# A helical minibinder against a ChrR-like cupin domain

The target is a bacterial protein containing a ChrR-like cupin domain, and the sequence shown may be just one domain of it. The binder is a 67-residue minibinder.

Target sequence: MNLTDGYVAAAVENAPVKELFPGIRLRSLWTGDNGAKAHVLEMDPGTSWEGLDVHEPGPEEVFVVSGTFNDGARDYPAGTFIHAPAGSSHIPQTTTGCTLFVFYPEG

Starting binder: SRILTPEEEEEAAEAFWRNLKEVYLEAKRAGDSSRRLRRLRRNMERLLRLYPDARFARELREFLREQ

Predicted starting complex, target first:
Amino acid sequence: MNLTDGYVAAAVENAPVKELFPGIRLRSLWTGDNGAKAHVLEMDPGTSWEGLDVHEPGPEEVFVVSGTFNDGARDYPAGTFIHAPAGSSHIPQTTTGCTLFVFYPEG
Amino acid sequence: SRILTPEEEEEAAEAFWRNLKEVYLEAKRAGDSSRRLRRLRRNMERLLRLYPDARFARELREFLREQ
């Protein structure tokens, strides 16, 4: 019996990857039983989302792992937690490049 | 996320426009850097390109012209 039964561990380097836009990669770490999702978003320097990112059906929880993330309005340096309410939106972009942990508690 | 209806997407874009306008005006009032103001303006221009026919587009065009 494993004392951590039910634990899921996913190394970013082994995670399935999808290129959302040139230089922007989404790595899927985990999908929970109720549809919650945990991702890592990697953005190369000088990259930007090519449209509006709207948070539906629920909120988005973001932690800036490295670099500086910009939501189209404000900069957020590494070590910043961002709660984006359901229905809010942004245009993700970065000058320096950045890596974000992104959690979608409602999918 | 889920696929939004065109109306839901336009409402989200309008909310983003309202927030972006407030951030821009606050930055301008505070005497913030030219670089930040230019970046905010570029994002307004991008929003207009994405939604050229939205209800808020006329106001956004006018705002950009005045800046």

The site consists mostly of loops. Binder helix 1 lies against target Leu52, Val54, Gly72, Ala73 and Ser89 to Ile91. Helix 2 reaches Ser48, Trp49, Gly51, the stretch from Asn70 to Asp75, Ile91 and Gln93, while the N-terminal loop rests by Val54 and Glu56.

All structures and binding outcomes here are computed, not measured. Each trial makes several replacements in the template, meaning the best design so far, and is compared with it. Replaced residues always belong to the binder.

## The charged rim and the central patch

Trial 1 makes Glu26→Lys and Arg39→Met. Glu26 forms a salt bridge with target Arg74, and Arg39 forms one with target Asp75 while lying against Asn70. The pair likely leaves complex formation unaffected, and the template stays.

Lys26 finds no steady partner, and Met39 rests on target Ala73. Binder Arg36 gains a hydrogen bond to the Ala73 backbone, while binder Ala12 loses its bond to Ser89 and Val23 leaves Ala73. The salt bridges may contribute little, or the new contacts may offset their loss.

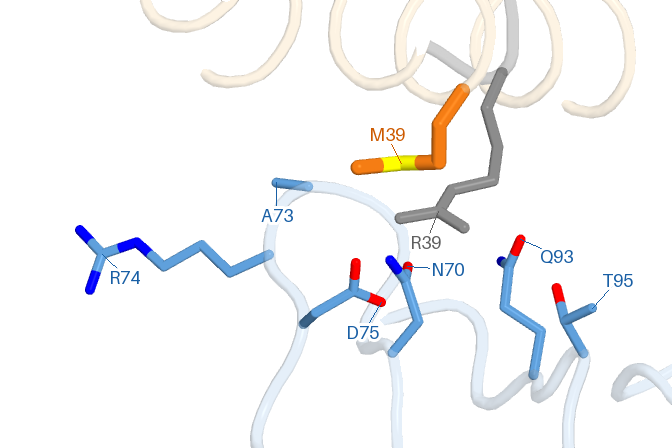
Arg39→Met near target Asn70, Ala73 and Asp75, with the old side chain gray, the new one orange and target residues blue. These views use one predicted model apiece and draw its polar contacts as dashes; only those that persist from model to model count as bonds in the text.

Trial 2 combines Arg36→Val, Asn43→Ala and Arg46→Trp in helix 2. Arg36 sits near the like charge of target Arg74. Asn43 hydrogen-bonds to target Gln93 and the Gly72 backbone. Arg46 bonds to target Ser48 and the Trp49 backbone and lies against Ile91. The variant is predicted to be affinity-lowering and is dropped.

It cannot be placed reliably on the target, so its contacts are unknown. Alanine cannot make the side-chain hydrogen bonds of Asn43, and tryptophan may be too bulky at 46.

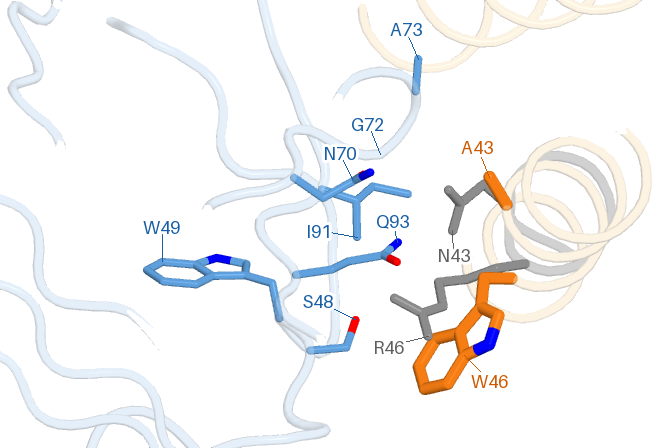
Arg46→Trp and Asn43→Ala with target Ser48, Trp49, Gly72, Ile91 and Gln93.

Trial 3 makes Ala13→Met, Phe16→Asn and Arg46→Trp. Ala13 grazes target Leu52, Phe16 nestles among target Leu52, Gly72, His90 and Ile91, and Arg46 reaches Ser48, Trp49 and Ile91. The thing to know about this set is that it is predicted to weaken the interaction, so the template stays.

No dependable complex emerges. A small polar amide probably covers this largely nonpolar patch less well than a phenyl ring, though Trp46 is shared with trial 2 and may also contribute.

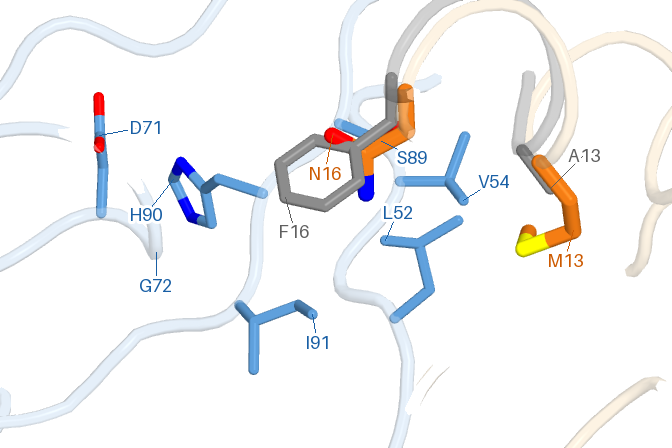
Phe16→Asn and Ala13→Met with target Leu52, Gly72, His90 and Ile91.

Trial 4 makes Arg2→Pro, Glu26→Ser, Arg39→Lys and Leu50→Ala. Arg2 brushes target Glu56, Glu26 pairs with Arg74, Arg39 contacts Asp75 and Asn70, and Leu50 rests on Gly51. The combination is likely a setback for binding and is not kept.

Its position on the target is uncertain. Since trial 1 tolerates losing the salt bridges, a stiffer N-terminal loop or the shortened side chain at 50 may matter, but the contacts do not settle it.

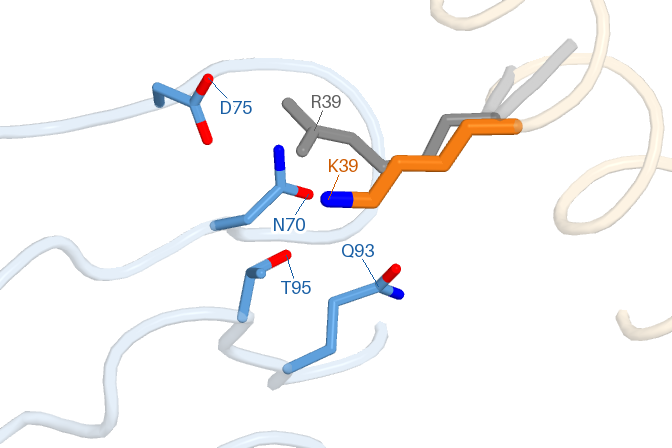
Arg39→Lys with target Asn70, Asp75, Gln93 and Thr95.

## The N-terminal loop and helix 1

Trial 5 makes Ser1→Tyr and Val23→Gln. Ser1 lies against target Glu56, and Val23 against Ala73. If the binder undergoes these replacements, its complex is expected to form less readily, so the template stays.

The binding geometry is unresolved. Polar glutamine may suit the methyl group of Ala73 less well than valine, or the terminal tyrosine may be hard to accommodate.

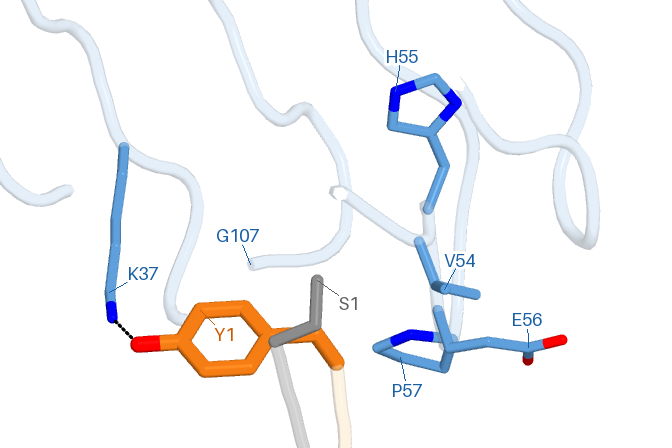
Ser1→Tyr with target Lys37, Glu56 and Pro57.

Trial 6 makes Ala15→Asn and Asn19→Arg. Ala15 has no steady target contact, and Asn19 only skims Ala73. The pair likely favors complex formation by a large margin, and it becomes the template.

Arg19 forms a salt bridge with target Asp71 and a hydrogen bond with Tyr76, despite the like charge of nearby Arg74. Asn15 just brushes target Gly87. Arginine's long reach to partners that asparagine misses is the probable source of the gain, although it is not tested alone.

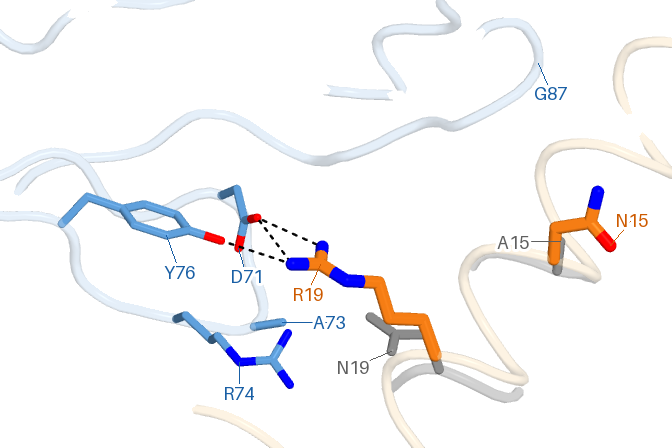
Asn19→Arg and Ala15→Asn with target Asp71, Arg74, Tyr76 and Gly87.

Trial 7 makes Leu4→Pro, Ala12→Tyr and Leu47→Ala. Leu4 rests on target Val54 and Glu56. Ala12 touches Val54 and makes a backbone hydrogen bond to Ser89, and Leu47 grazes Leu52. The variant is predicted to be strongly affinity-lowering and is dropped.

No reliable arrangement is found. One possibility is that Leu47, despite its slight target contact, supports the packing of the binder's helices in a way alanine cannot.

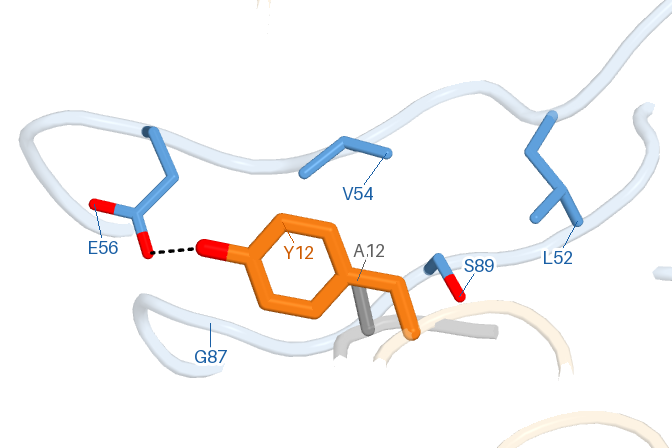
Ala12→Tyr with target Val54, Gly87 and Ser89.

Trial 8 makes Asn15→Tyr and Leu47→Glu. The old residues lightly touch target Gly87 and Leu52, respectively. This pair is predicted to weaken the interaction greatly, and the template stays.

Again the binder has no well-defined placement. Glutamate puts a charge beside nonpolar Leu52, and tyrosine may crowd the Gly87 loop. Trials 7 and 8 both remove Leu47, which makes that position a suspect.

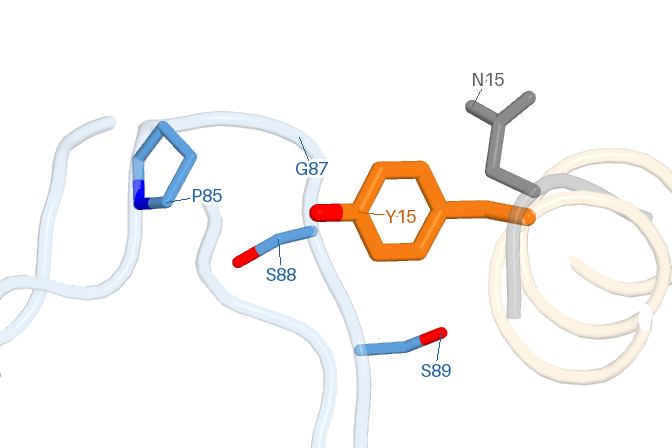
Asn15→Tyr with target Pro85, Gly87, Ser88 and Ser89.

Trial 9 makes Ser1→Arg, Arg2→Tyr and Leu20→Thr. In this template Ser1 skims target Lys37 and Glu56, Arg2 skims Glu56, and Leu20 sits against Ala73. The set is likely a setback for binding and is not kept.

Tyr2 settles on target Glu56 and Pro57, and Arg1 brushes Val54, His55 and Glu56. Thr20 makes only glancing contact with Gly72 and Ala73. Losing leucine's nonpolar cover there plausibly outweighs the added contact at the terminus.

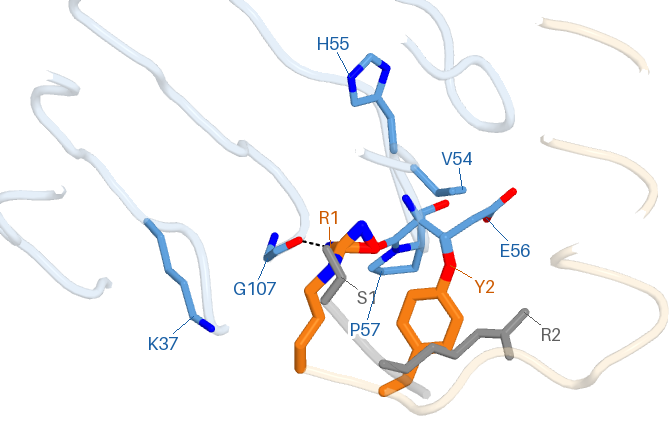
Ser1→Arg and Arg2→Tyr with target Val54, His55, Glu56 and Pro57.

Trial 10 makes Ser1→Gly, Glu9→Arg, Ala12→Tyr and Arg46→Val. Ser1 skims target Lys37 and Glu56, and Glu9 has no steady partner. Ala12 contacts Val54 and Ser89, while Arg46 contacts Ser48, Trp49 and Ile91. With these replacements the complex is expected to form more readily, and all four enter the template.

Tyr12 spreads over target Val54, Pro57 and Gly87, hydrogen-bonds to the Pro57 backbone and keeps the backbone bond to Ser89. Arg9 grazes Val54, Gly1 keeps the light terminal contacts, and Val46 retains Ile91 without arginine's hydrogen bonds. Binder Arg2 now rests on Pro57, Leu4 moves there from Val54 and Glu56, and Asn15 bonds to the Gly87 backbone. The tyrosine's broad contact is a plausible contributor, and its presence suggests that it does not by itself explain trial 7.

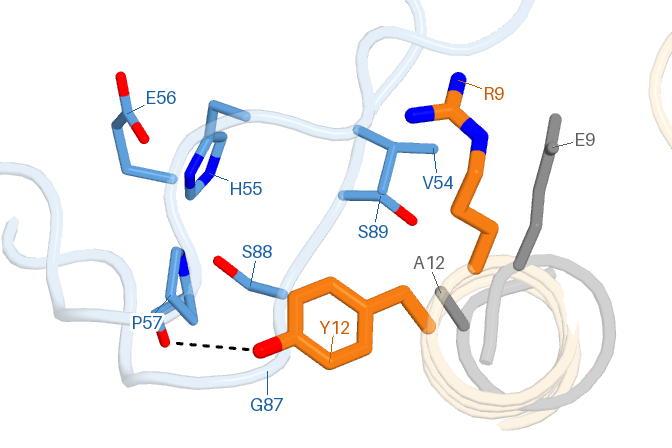
Ala12→Tyr and Glu9→Arg with target Val54, Pro57, Gly87 and Ser89.

## The aromatic contacts and the polar rim

Trial 11 makes Tyr12→Trp, Phe16→Leu and Glu26→Trp. Tyr12 spans target Val54, Pro57, Gly87 and Ser89. Phe16 covers Leu52, Gly72 and Ser89 to Ile91, and Glu26 pairs with Arg74. The set likely disfavors complex formation strongly, so the template stays.

The modelled complex is too uncertain to read. Leucine keeps position 16 nonpolar but lacks the flat ring, and tryptophan may overfill the space at 12, so shape may matter as much as hydrophobicity.

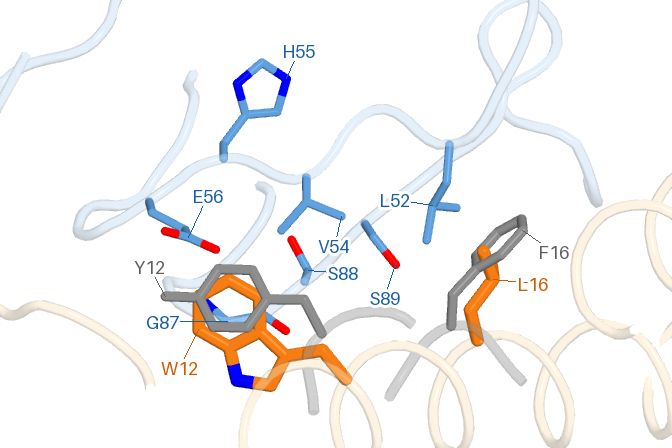
Tyr12→Trp and Phe16→Leu with target Leu52, Val54, Gly87 and Ser89.

Trial 12 makes Leu4→Met, Glu26→Thr and Arg39→Ala. Leu4 lies on target Pro57, while Glu26 and Arg39 pair with Arg74 and Asp75. The variant is predicted to be strongly affinity-lowering and is dropped.

It has no trustworthy placement, and lost salt bridges alone explain this poorly, given trial 1. Alanine may be unable to supply the substitute packing that Met39 offers there, or Met4 may unsettle the loop.

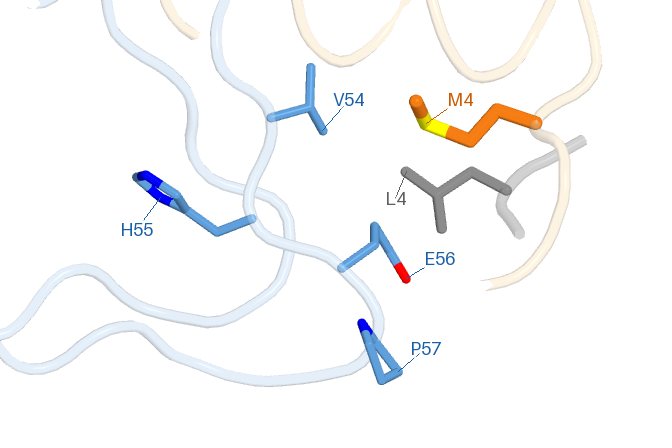
Leu4→Met with target Val54, His55, Glu56 and Pro57.

Trial 13 makes Phe16→Lys, Arg36→Tyr and Asn43→Tyr. Phe16 fills the patch around target Leu52 and Ile91. Arg36 now bonds to the Ala73 backbone near Arg74, and Asn43 bonds to Gly72 and Gln93. Together the replacements are predicted to weaken the interaction greatly, and none is kept.

No clear binding mode results. Lysine would bring a charge into a largely nonpolar patch, and tyrosine is probably too large for the close approach to Gly72 at 43.

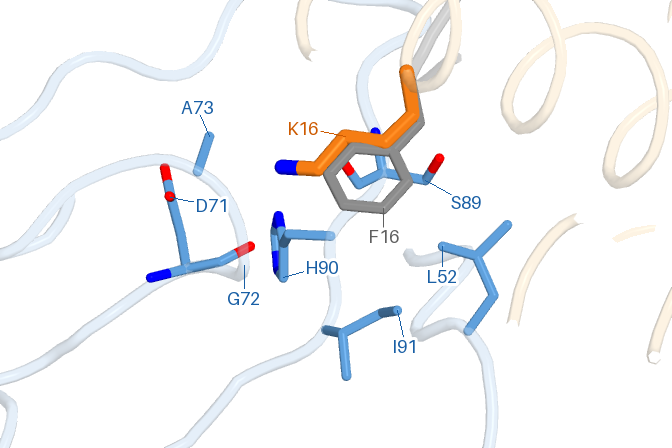
Phe16→Lys, laid onto the template's pose, with target Leu52, Gly72, His90 and Ile91.

Trial 14 makes Leu4→Met, Tyr12→Thr and Leu47→Tyr. Leu4 contacts target Pro57, Tyr12 covers Val54, Pro57 and Gly87, and Leu47 now sits firmly against Leu52. This is likely a large setback for binding, and the template stays.

The binder's placement is again doubtful. Threonine probably cannot span the surface that tyrosine covers. The variant also loses Leu47, like trials 7 and 8, and shares Met4 with trial 12, so the cause remains open.

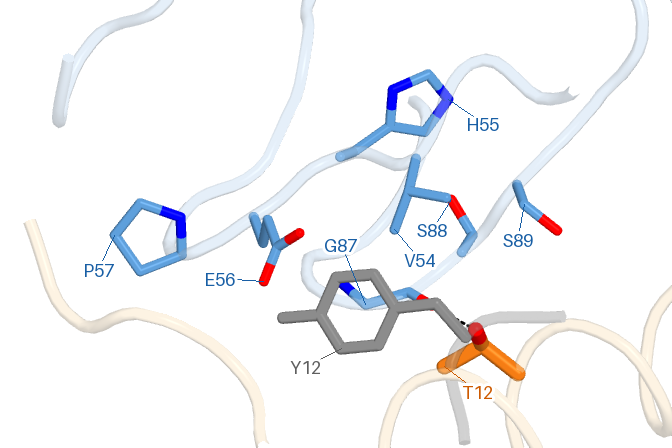
Tyr12→Thr with target Val54, Pro57, Gly87 and Ser89.

Trial 15 makes Arg2→Tyr, Arg19→Trp, Arg36→Ile and Arg39→Lys. These arginines contact, in order, target Pro57, Asp71 and Tyr76, the Ala73 backbone, and Asp75. After these replacements the complex is expected to form far less readily, and the variant is dropped.

Its contacts cannot be assigned. Tryptophan cannot form a salt bridge with Asp71, so losing Arg19 is a likely cause, consistent with trial 6.

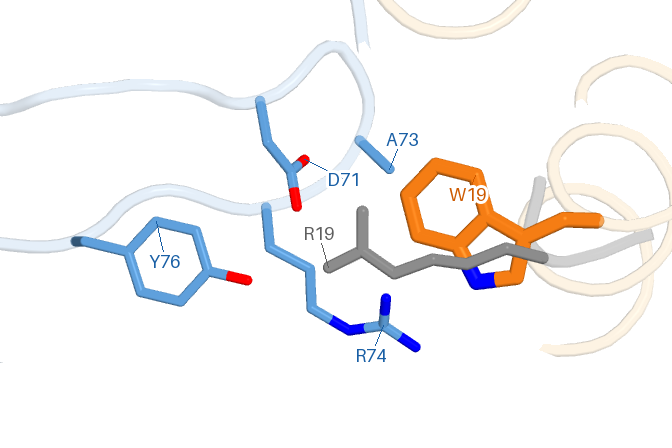
Arg19→Trp with target Asp71, Ala73, Arg74 and Tyr76.

## The N-terminal loop and the end of helix 2

Trial 16 makes Leu4→Pro, Arg49→Ala and Leu50→Asp. Leu4 rests on target Pro57, Arg49 has no steady partner, and Leu50 lies against Gly51 and Leu52. The set likely favors complex formation, and it becomes the template.

Asp50 hydrogen-bonds to the target Leu52 backbone, and binder Val46 gains contact with Gly51. Pro4 stays on Pro57, Ala49 remains off the target, and Tyr12 loses its bond to the Pro57 backbone. Aspartate may suit the loop's exposed backbone, and proline may steady the binder's own loop. Since Pro4 and Tyr12 are tolerated together here, suspicion for trial 7 falls further on Leu47→Ala.

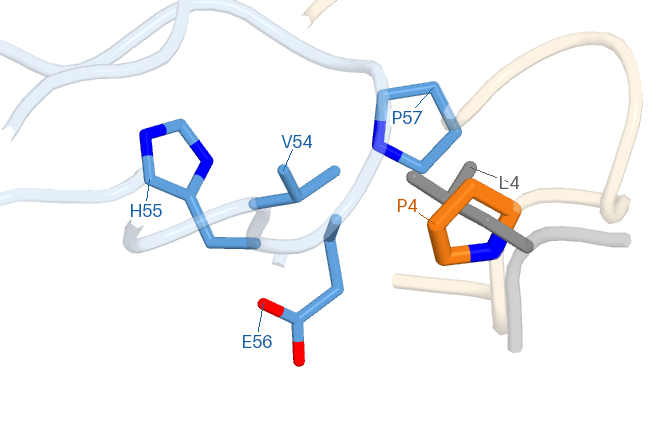
Leu4→Pro with target Val54, His55, Glu56 and Pro57.

Trial 17 makes Ile3→Pro, Arg29→Ala and Leu48→Ile, at positions with no steady target contact. The variant is predicted to be affinity-preserving, and the template stays.

The new residues also remain clear of the target. Binder Arg2 and Pro4 lose contact with Pro57, which suggests that this peripheral packing contributes little.

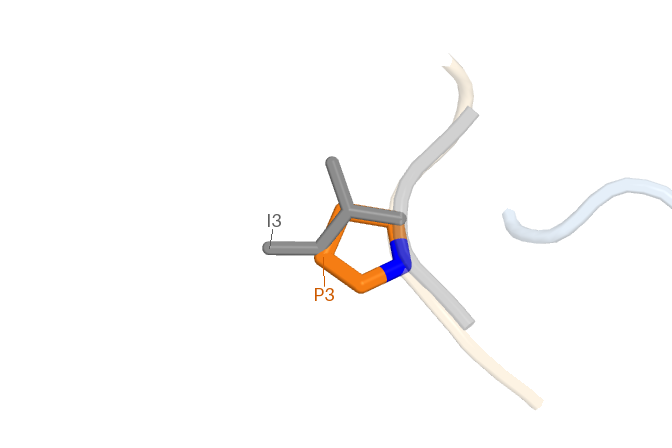
Ile3→Pro, with no target residue close enough to be drawn.

## What the target wants from a binder

The best design is that of trial 16, which carries the replacements of trials 6, 10 and 16. It is predicted to bind far better than the starting binder, with a confidently modelled interface.

Final binder: GRIPTPEEREEYAENFWRRLKEVYLEAKRAGDSSRRLRRLRRNMEVLLADYPDARFARELREFLREQ

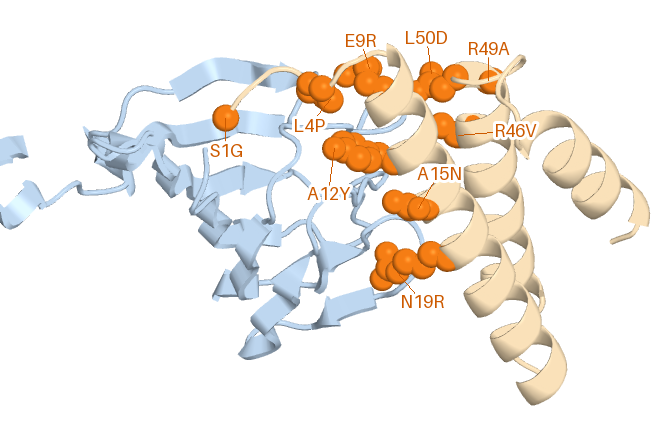
The whole final complex, with the target pale blue, the binder pale orange and side chains that differ from the start as orange spheres.

No replacement is tested alone, so preferences at single positions are inferences. On helix 1, the predictions favor Phe16 against target Leu52, Gly72, His90 and Ile91, with Tyr12 across Val54, Pro57 and Gly87. They favor a long, positive side chain at 19 to reach Asp71 and Tyr76, a small amide at 15 for the Gly87 backbone, and nonpolar Leu20 and Val23 over Ala73.

On helix 2, they favor Asn43 for hydrogen bonds to target Gly72 and Gln93, compact Val46 against Gly51 and Ile91, Leu47 beside Leu52, and Asp50 at the Leu52 backbone. The salt bridges from binder Glu26 and Arg39 are worth keeping by default, though one variant tolerates their loss.

The predictions argue against replacing Phe16, Asn43 or Leu47, against tryptophan at 12, 19 or 46, and against polar residues at 20 and 23. Added contact at the N-terminus appears to be a poor trade for packing in the center of the site.